Student: The target is an anti-sigma factor antagonist from Bacteria, and the binder is an 88-residue minibinder.
Target sequence: MELSEKKAGKVTVLTLDGRLDASSATDFKDTIKRLIGNNEKFLVIDMKDVTFVDSTGLGGLISCLRNINKANGEIKISSLRDDVRAIFELTRLHSLFEIFHDEQTAVAHFED
Starting binder: SNDLGGDGDDELKERILRMLEELMKNLKEFMKELDELLKDIEKAIKKKADDDGDELKYLKKMKKNIKETKKAVHELKKAVKKIKKLQQ

Folding the sequences together gives this model.
Amino acid sequence: MELSEKKAGKVTVLTLDGRLDASSATDFKDTIKRLIGNNEKFLVIDMKDVTFVDSTGLGGLISCLRNINKANGEIKISSLRDDVRAIFELTRLHSLFEIFHDEQTAVAHFED
Amino acid sequence: SNDLGGDGDDELKERILRMLEELMKNLKEFMKELDELLKDIEKAIKKKADDDGDELKYLKKMKKNIKETKKAVHELKKAVKKIKKLQQ
């Protein structure tokens, strides 16, 4: 899984590309911890290019939500593919995360 | 690994049972992460009992949503157990 970052004001957009599973969950969690350590605590996780997620990857998302909450930050998710969105709905993760159709809409909602 | 037929059905059953065992293991680990998140939120609520109405309101909503997610994961674990028994 490849990770890329960009800033949009106070918001950092982290784009995930590939599989969010046991092979990538550690790198994802470490990236979030680094961003928090640099006081980047308003995050959009853009998942437009995430092609697969399993429960290890979902656990990674929960771990990141925990770390962001401890930092008094906020995390939003954008651009879920249909198969991945179905997994979020089955596990009810959509009740823990604000999910947006695209990254720009997710970034705009931090202005609230 | 033998020819198809009766032995092929047994091999498929074993493969399905292994997949169900791994799924159960992964759902248990996911539940542990949810439990840890819930503990963190409960601690934060106790620290904020009288200090900030908006933050406390957000934390209480998060607690409720975590409990709903745990309930959904628990139902998934039950379904996996039922499917596993049917394969035996």
Every structure and ranking we discuss is a computer prediction; none comes from an assay. Trial 1 makes the change E68Y, in helix 3 of the binder. How does it rank?

Tutor: About level with the template, so the starting design stays the template. E68 forms a salt bridge with the target's R92. Y68 has no charge to offer and only grazes that arginine. The level ranking suggests that this charge pair adds little to the prediction.

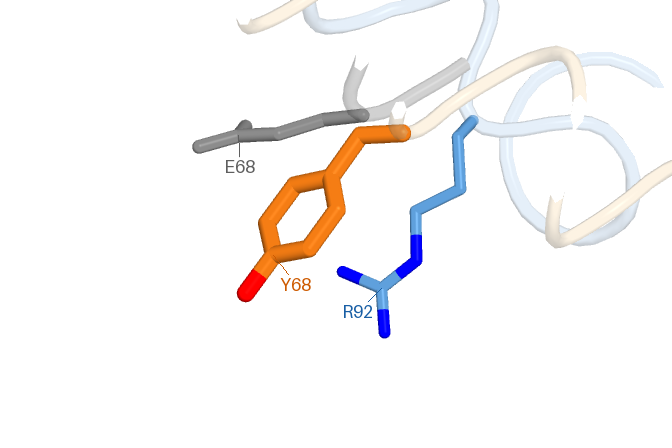
Close-up of E68Y, with the old side chain in gray, the new one in orange and target residue R92 in blue. In every panel, a dashed line is a polar contact in that particular model; the discussion ignores those that don't recur across predictions.

Student: Trial 2 is M62F, also in helix 3. What does swapping methionine for phenylalanine do?

Tutor: It ranks better, and F62 is carried forward into the template. M62 makes only light contact with the target's L65, N69 and L96. F62 packs firmly against L65 and L96. A likely reason is that the larger aromatic ring covers more of these two leucines.

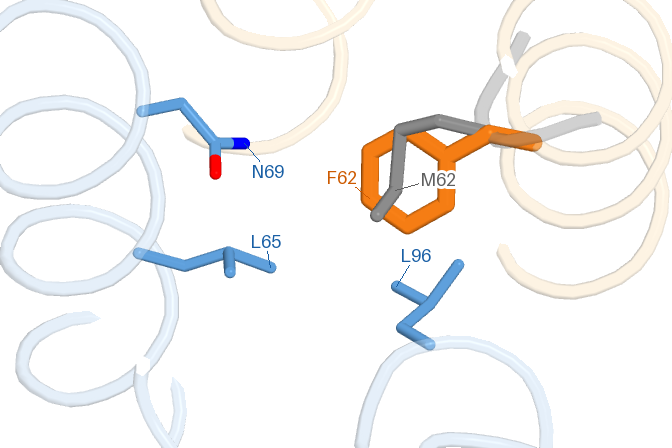
Close-up of M62F with target residues L65, N69 and L96.

Student: Trial 3 puts a phenylalanine in helix 2, with L37F. Does the ring help there?

Tutor: This one ranks worse, and the template is unchanged. L37 packs against the target's I62 and R66. For F37 the model settles on no reliable placement, so there are no new contacts to read. Perhaps the bulkier ring fits poorly in the space leucine fills, but that is a guess from size alone.

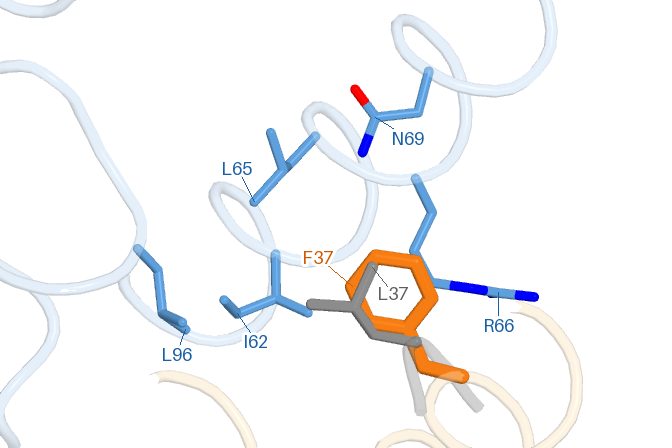
Close-up of L37F, laid onto the earlier design's pose, with target residues I62, L65, R66, N69 and L96.

Student: Trial 4 is T69A, in helix 3. What happens when threonine is trimmed to alanine?

Tutor: Nothing much: it ranks about the same, and T69 stays. The T69 side chain hydrogen-bonds to the backbone of the target's R92 and packs against L96. A69 has no hydroxyl, so that bond goes, leaving faint contact with T91, R92 and L96. The binder's A72 also stops packing on R92. The ranking seems not to lean heavily on any of these contacts.

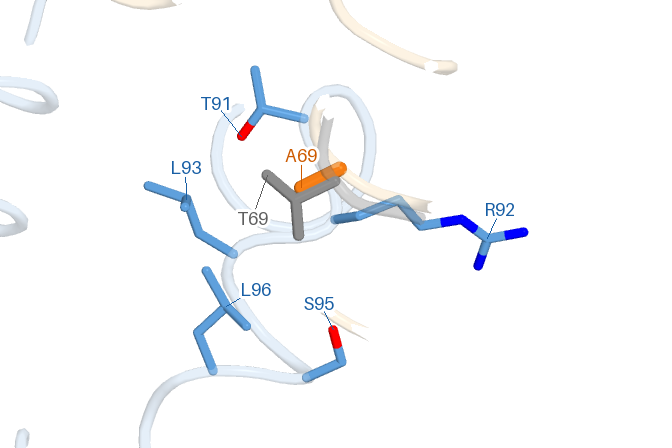
Close-up of T69A with target residues T91, R92, L93, S95 and L96.

Student: Trial 5 is E33Y, in helix 2. Can a tyrosine stand in for that glutamate?

Tutor: By prediction, no; it ranks far worse and is not kept. E33 packs against the target's G59 and I62 and forms a salt bridge with R66. Y33 gets no pose the model trusts. Tyrosine is bulkier and cannot supply the negative charge that pairs with R66, and either difference may contribute.

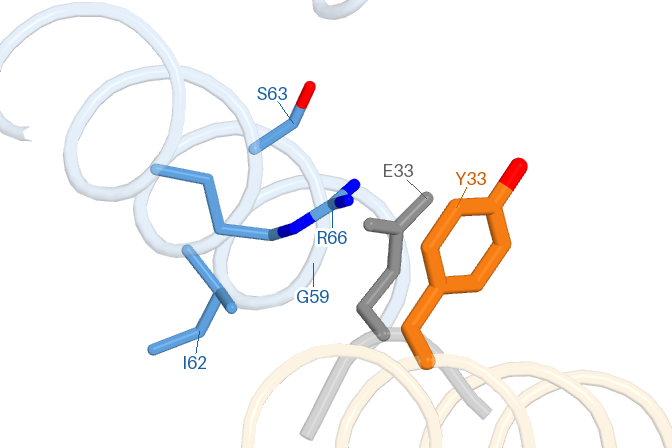
Close-up of E33Y, laid onto the earlier design's pose, with target residues G59, I62, S63 and R66.

Student: Trial 6 is E36D, one helical turn or so further along helix 2. The charge stays and the side chain shortens. Does that matter?

Tutor: Hardly: it ranks about the same, and E36 remains in the template. E36 packs against the target's R66. D36 does too, and the model also shows it in a salt bridge with that arginine. Both side chains are negative, which probably explains why R66 accepts either.

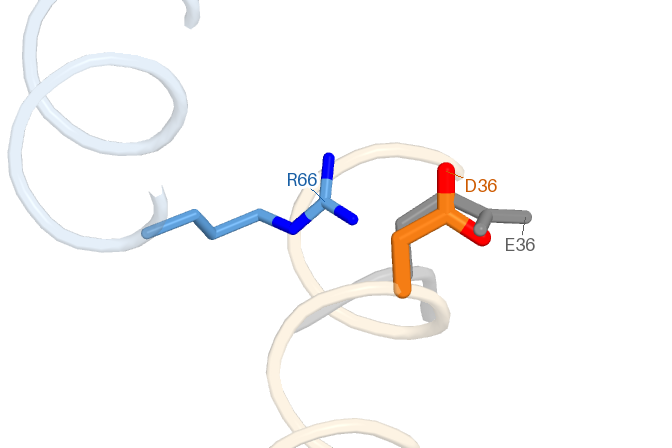
Close-up of E36D with target residue R66.

Student: Trial 7 returns to position 37 with L37I. Isoleucine is about leucine's size and just as greasy, so how does it do?

Tutor: It ranks far worse, and L37 stays. The template's leucine packs on the target's I62 and R66, while I37 yields no dependable pose. Since phenylalanine also ranks worse here, being nonpolar is evidently not enough. The side chain's shape may matter too, though without a trusted pose the contacts cannot confirm it.

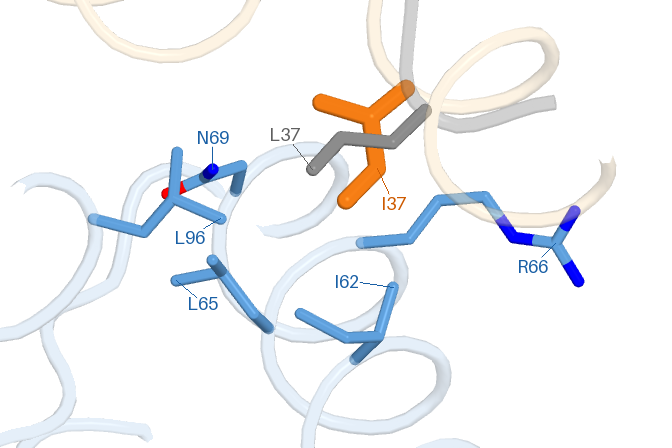
Close-up of L37I with target residues I62, L65, R66, N69 and L96.

Student: Trial 8 is N65L, in helix 3. What does a leucine do in place of asparagine?

Tutor: It ranks worse, so N65 stays. The asparagine side chain hydrogen-bonds to the backbone of the target's S95 and packs against that residue. The model cannot place L65 with confidence. Leucine is wholly nonpolar, which may suit a spot beside a serine poorly.

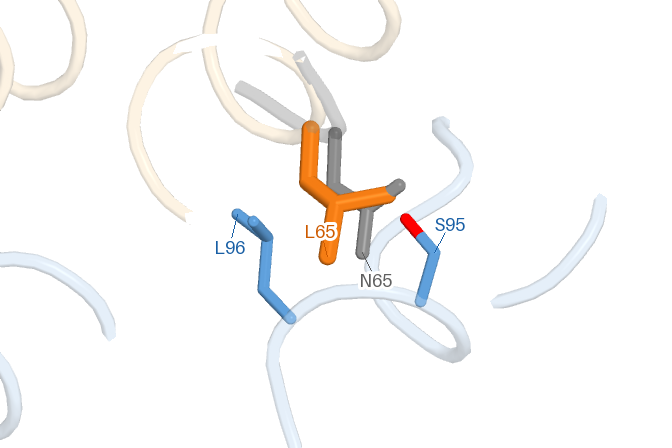
Close-up of N65L with target residues S95 and L96.

Student: Trial 9 is L27H, near the start of helix 2. How does histidine compare with leucine there?

Tutor: It ranks far better, and H27 joins F62 in the template. L27 merely brushes the target's S55, whereas H27 makes a hydrogen bond to S55 through its backbone. Contacts appear in helix 1 as well: L12 packs on the target's D82 and D83, and R15 forms a salt bridge with D83. These gains may account for the better ranking, but they do not show what the histidine side chain itself contributes.

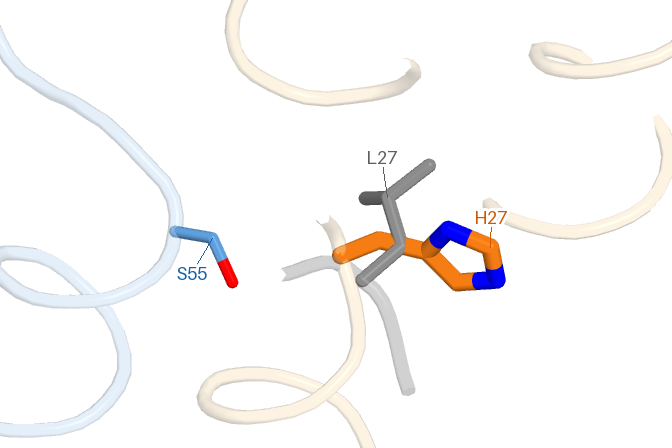
Close-up of L27H with target residue S55.

Student: Trial 10 is F30L, in helix 2 on the template that now holds H27 and F62. What follows from giving up the ring?

Tutor: The design ranks better, and L30 is carried forward. That is surprising from the contacts at this position. F30 packs against the target's S55, L58, I62, T91 and L93 and has a backbone hydrogen bond to S55; L30 keeps only the packing on S55 and L58. Elsewhere, L37 now packs on L65 and T69 on L93, while a backbone bond to S55 passes from N26 to L23, which no longer packs on L58. The smaller side chain may let its neighbors settle better, but the contacts do not prove it.

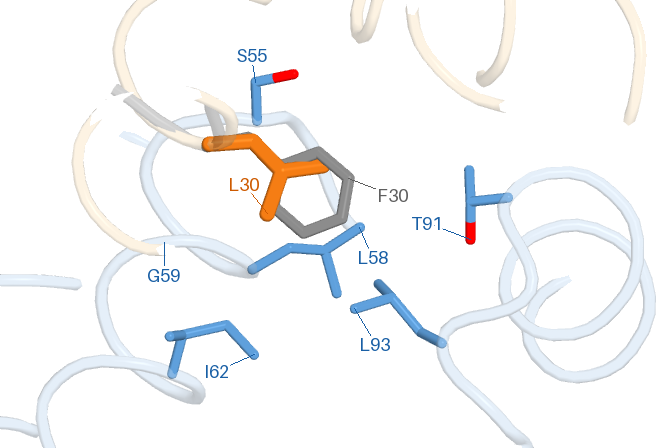
Close-up of F30L with target residues S55, L58, G59, I62, T91 and L93.

Student: Trial 11 is L23H, in helix 1. Histidine did well at position 27, so what about here?

Tutor: Here it ranks far worse, and L23 stays. Both L23 and H23 pack on the target's S55 and hydrogen-bond to it through the backbone, so the local contacts do not explain the drop. Two contacts vanish elsewhere, L37 on L65 and L76 on T91. One possible reason is that histidine is more polar than the leucine it replaces.

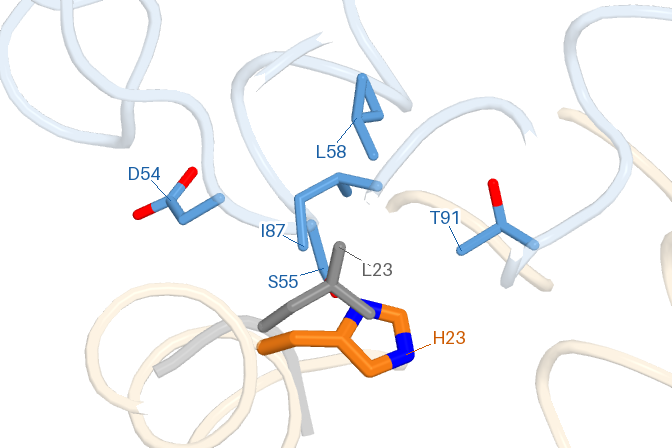
Close-up of L23H with target residues D54, S55, L58, I87 and T91.

Student: Trial 12 is I66T, in helix 3. Does a smaller, more polar side chain cost anything?

Tutor: Not noticeably; it ranks about the same, and I66 stays. Both I66 and T66 touch the target's L96 only lightly. L37 loses its packing on L65, again without a visible penalty. A side chain with so little contact probably has little influence on the ranking.

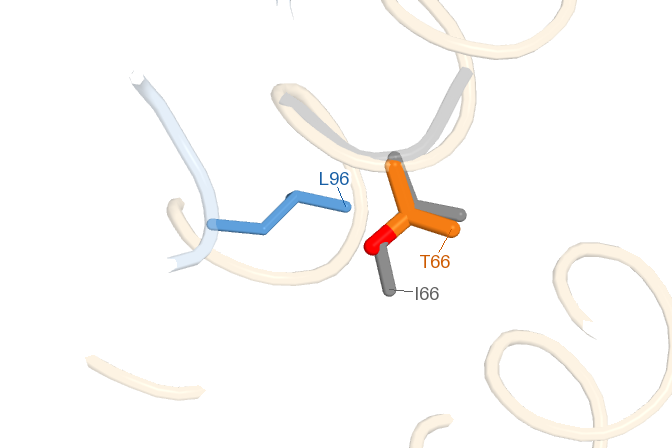
Close-up of I66T with target residue L96.

Student: Trial 13 is L76Y, further along helix 3. Can tyrosine fill leucine's place?

Tutor: It ranks worse, and the template keeps L76. That leucine packs against the target's L90 and T91; Y76 holds on to L90 but loses T91. Backbone hydrogen bonds to S55 also shift, with N26, H27 and E29 gaining them and L23 losing its own. Tyrosine's greater bulk may fit this spot less well.

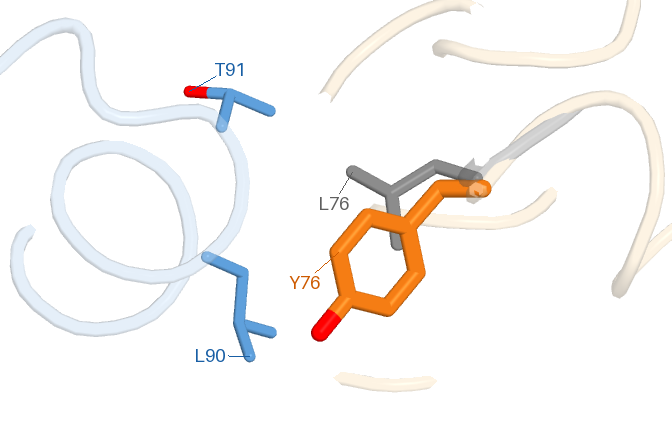
Close-up of L76Y with target residues L90 and T91.

Student: Trial 14 is E68R, which reverses the charge at the position from trial 1. What does that do?

Tutor: It ranks about the same, and E68 stays. The salt bridge with the target's R92 is replaced by two positive charges near each other, normally an unfavorable pairing. L37 also loses its packing on L65. With tyrosine level here too, the ranking appears insensitive to this position.

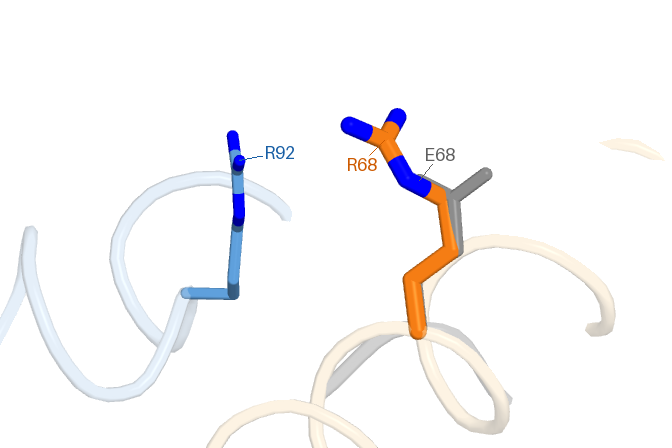
Close-up of E68R with target residue R92.

Student: Trial 15 is L23M, at the helix 1 position where histidine was tried. How does methionine fare?

Tutor: It ranks level with the template, which keeps L23. M23 retains the backbone hydrogen bond to the target's S55 and packs on D54, L58 and I87 instead of S55. The wider contact brings no gain in rank. Methionine is nonpolar like leucine, which may be why it is tolerated where histidine is not.

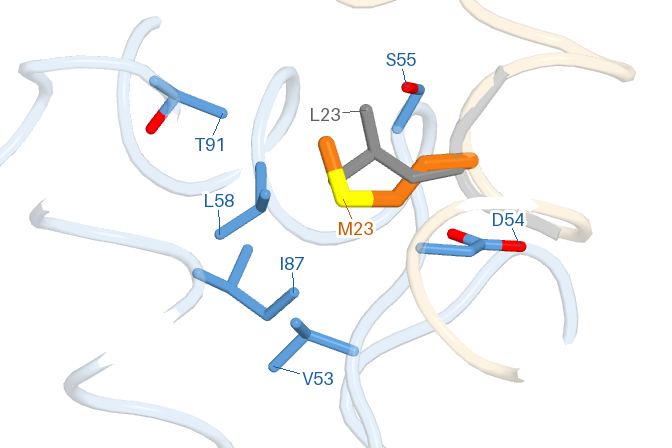
Close-up of L23M with target residues V53, D54, S55, L58, I87 and T91.

Student: Trial 16 is N65Y, at the helix 3 position where leucine was tried. Is tyrosine any different?

Tutor: Yes, it ranks about the same as the template, though N65 stays. Y65 still packs on the target's S95 but loses the side-chain hydrogen bond to its backbone, and T69 stops packing on R92. So losing that bond cannot by itself explain leucine's poor result. Tyrosine does carry a polar group, which leucine lacks.

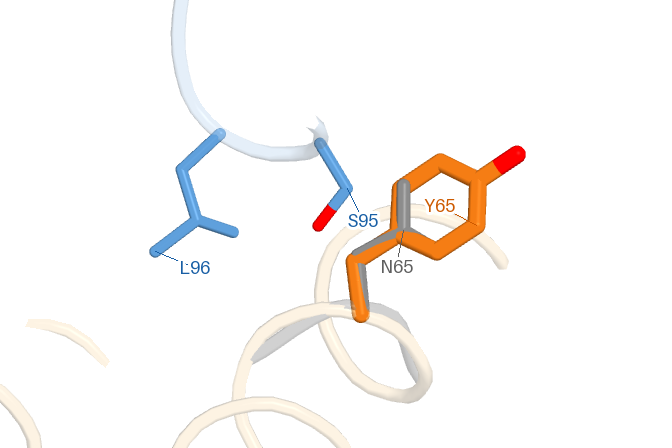
Close-up of N65Y with target residues S95 and L96.

Student: Which design stands as the overall best?

Tutor: The template from trial 10, which is the start plus M62F, L27H and F30L. It ranks far better than the start.
Final binder: SNDLGGDGDDELKERILRMLEELMKNHKELMKELDELLKDIEKAIKKKADDDGDELKYLKKFKKNIKETKKAVHELKKAVKKIKKLQQ

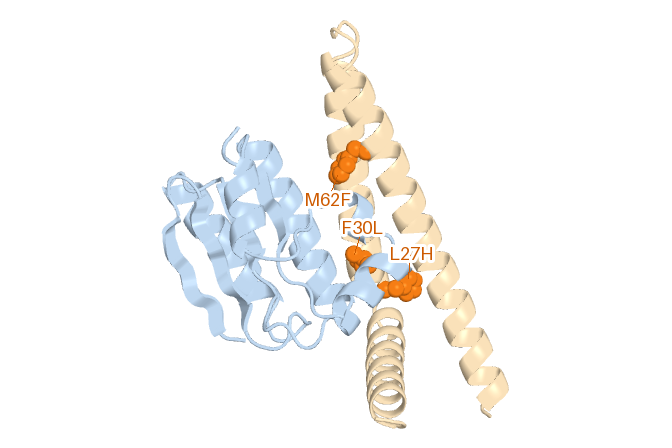
The whole final complex, with the target in pale blue, the binder in pale orange and the side chains that differ from the start as orange spheres.

Student: What, then, does this target want from a binder?

Tutor: The predictions favor a nonpolar core with charges placed around it. In helix 2, they favor leucine at 37, against the target's I62, L65 and R66; phenylalanine and isoleucine both rank lower. Position 30 prefers leucine to phenylalanine, beside S55 and L58. In helix 3, phenylalanine at 62 suits L96, and leucine at 76 suits L90 and T91 better than tyrosine does. In helix 1, position 23 accepts leucine or methionine near S55, but not histidine.

R66 calls for negative partners. Glutamate at 33 is strongly preferred to tyrosine, and 36 takes glutamate or aspartate. D40 also pairs with R66, and R15 with D83, but neither was varied.

Histidine at 27 is favored, for reasons the contacts only partly reveal. At 65, asparagine or tyrosine is safer than leucine. Positions 66, 68 and 69 tolerate the changes tried, so their contacts, including the salt bridge to R92, look less critical.

What to avoid is assuming that a bigger ring, a greasier side chain or a longer list of contacts always helps: each position answers differently.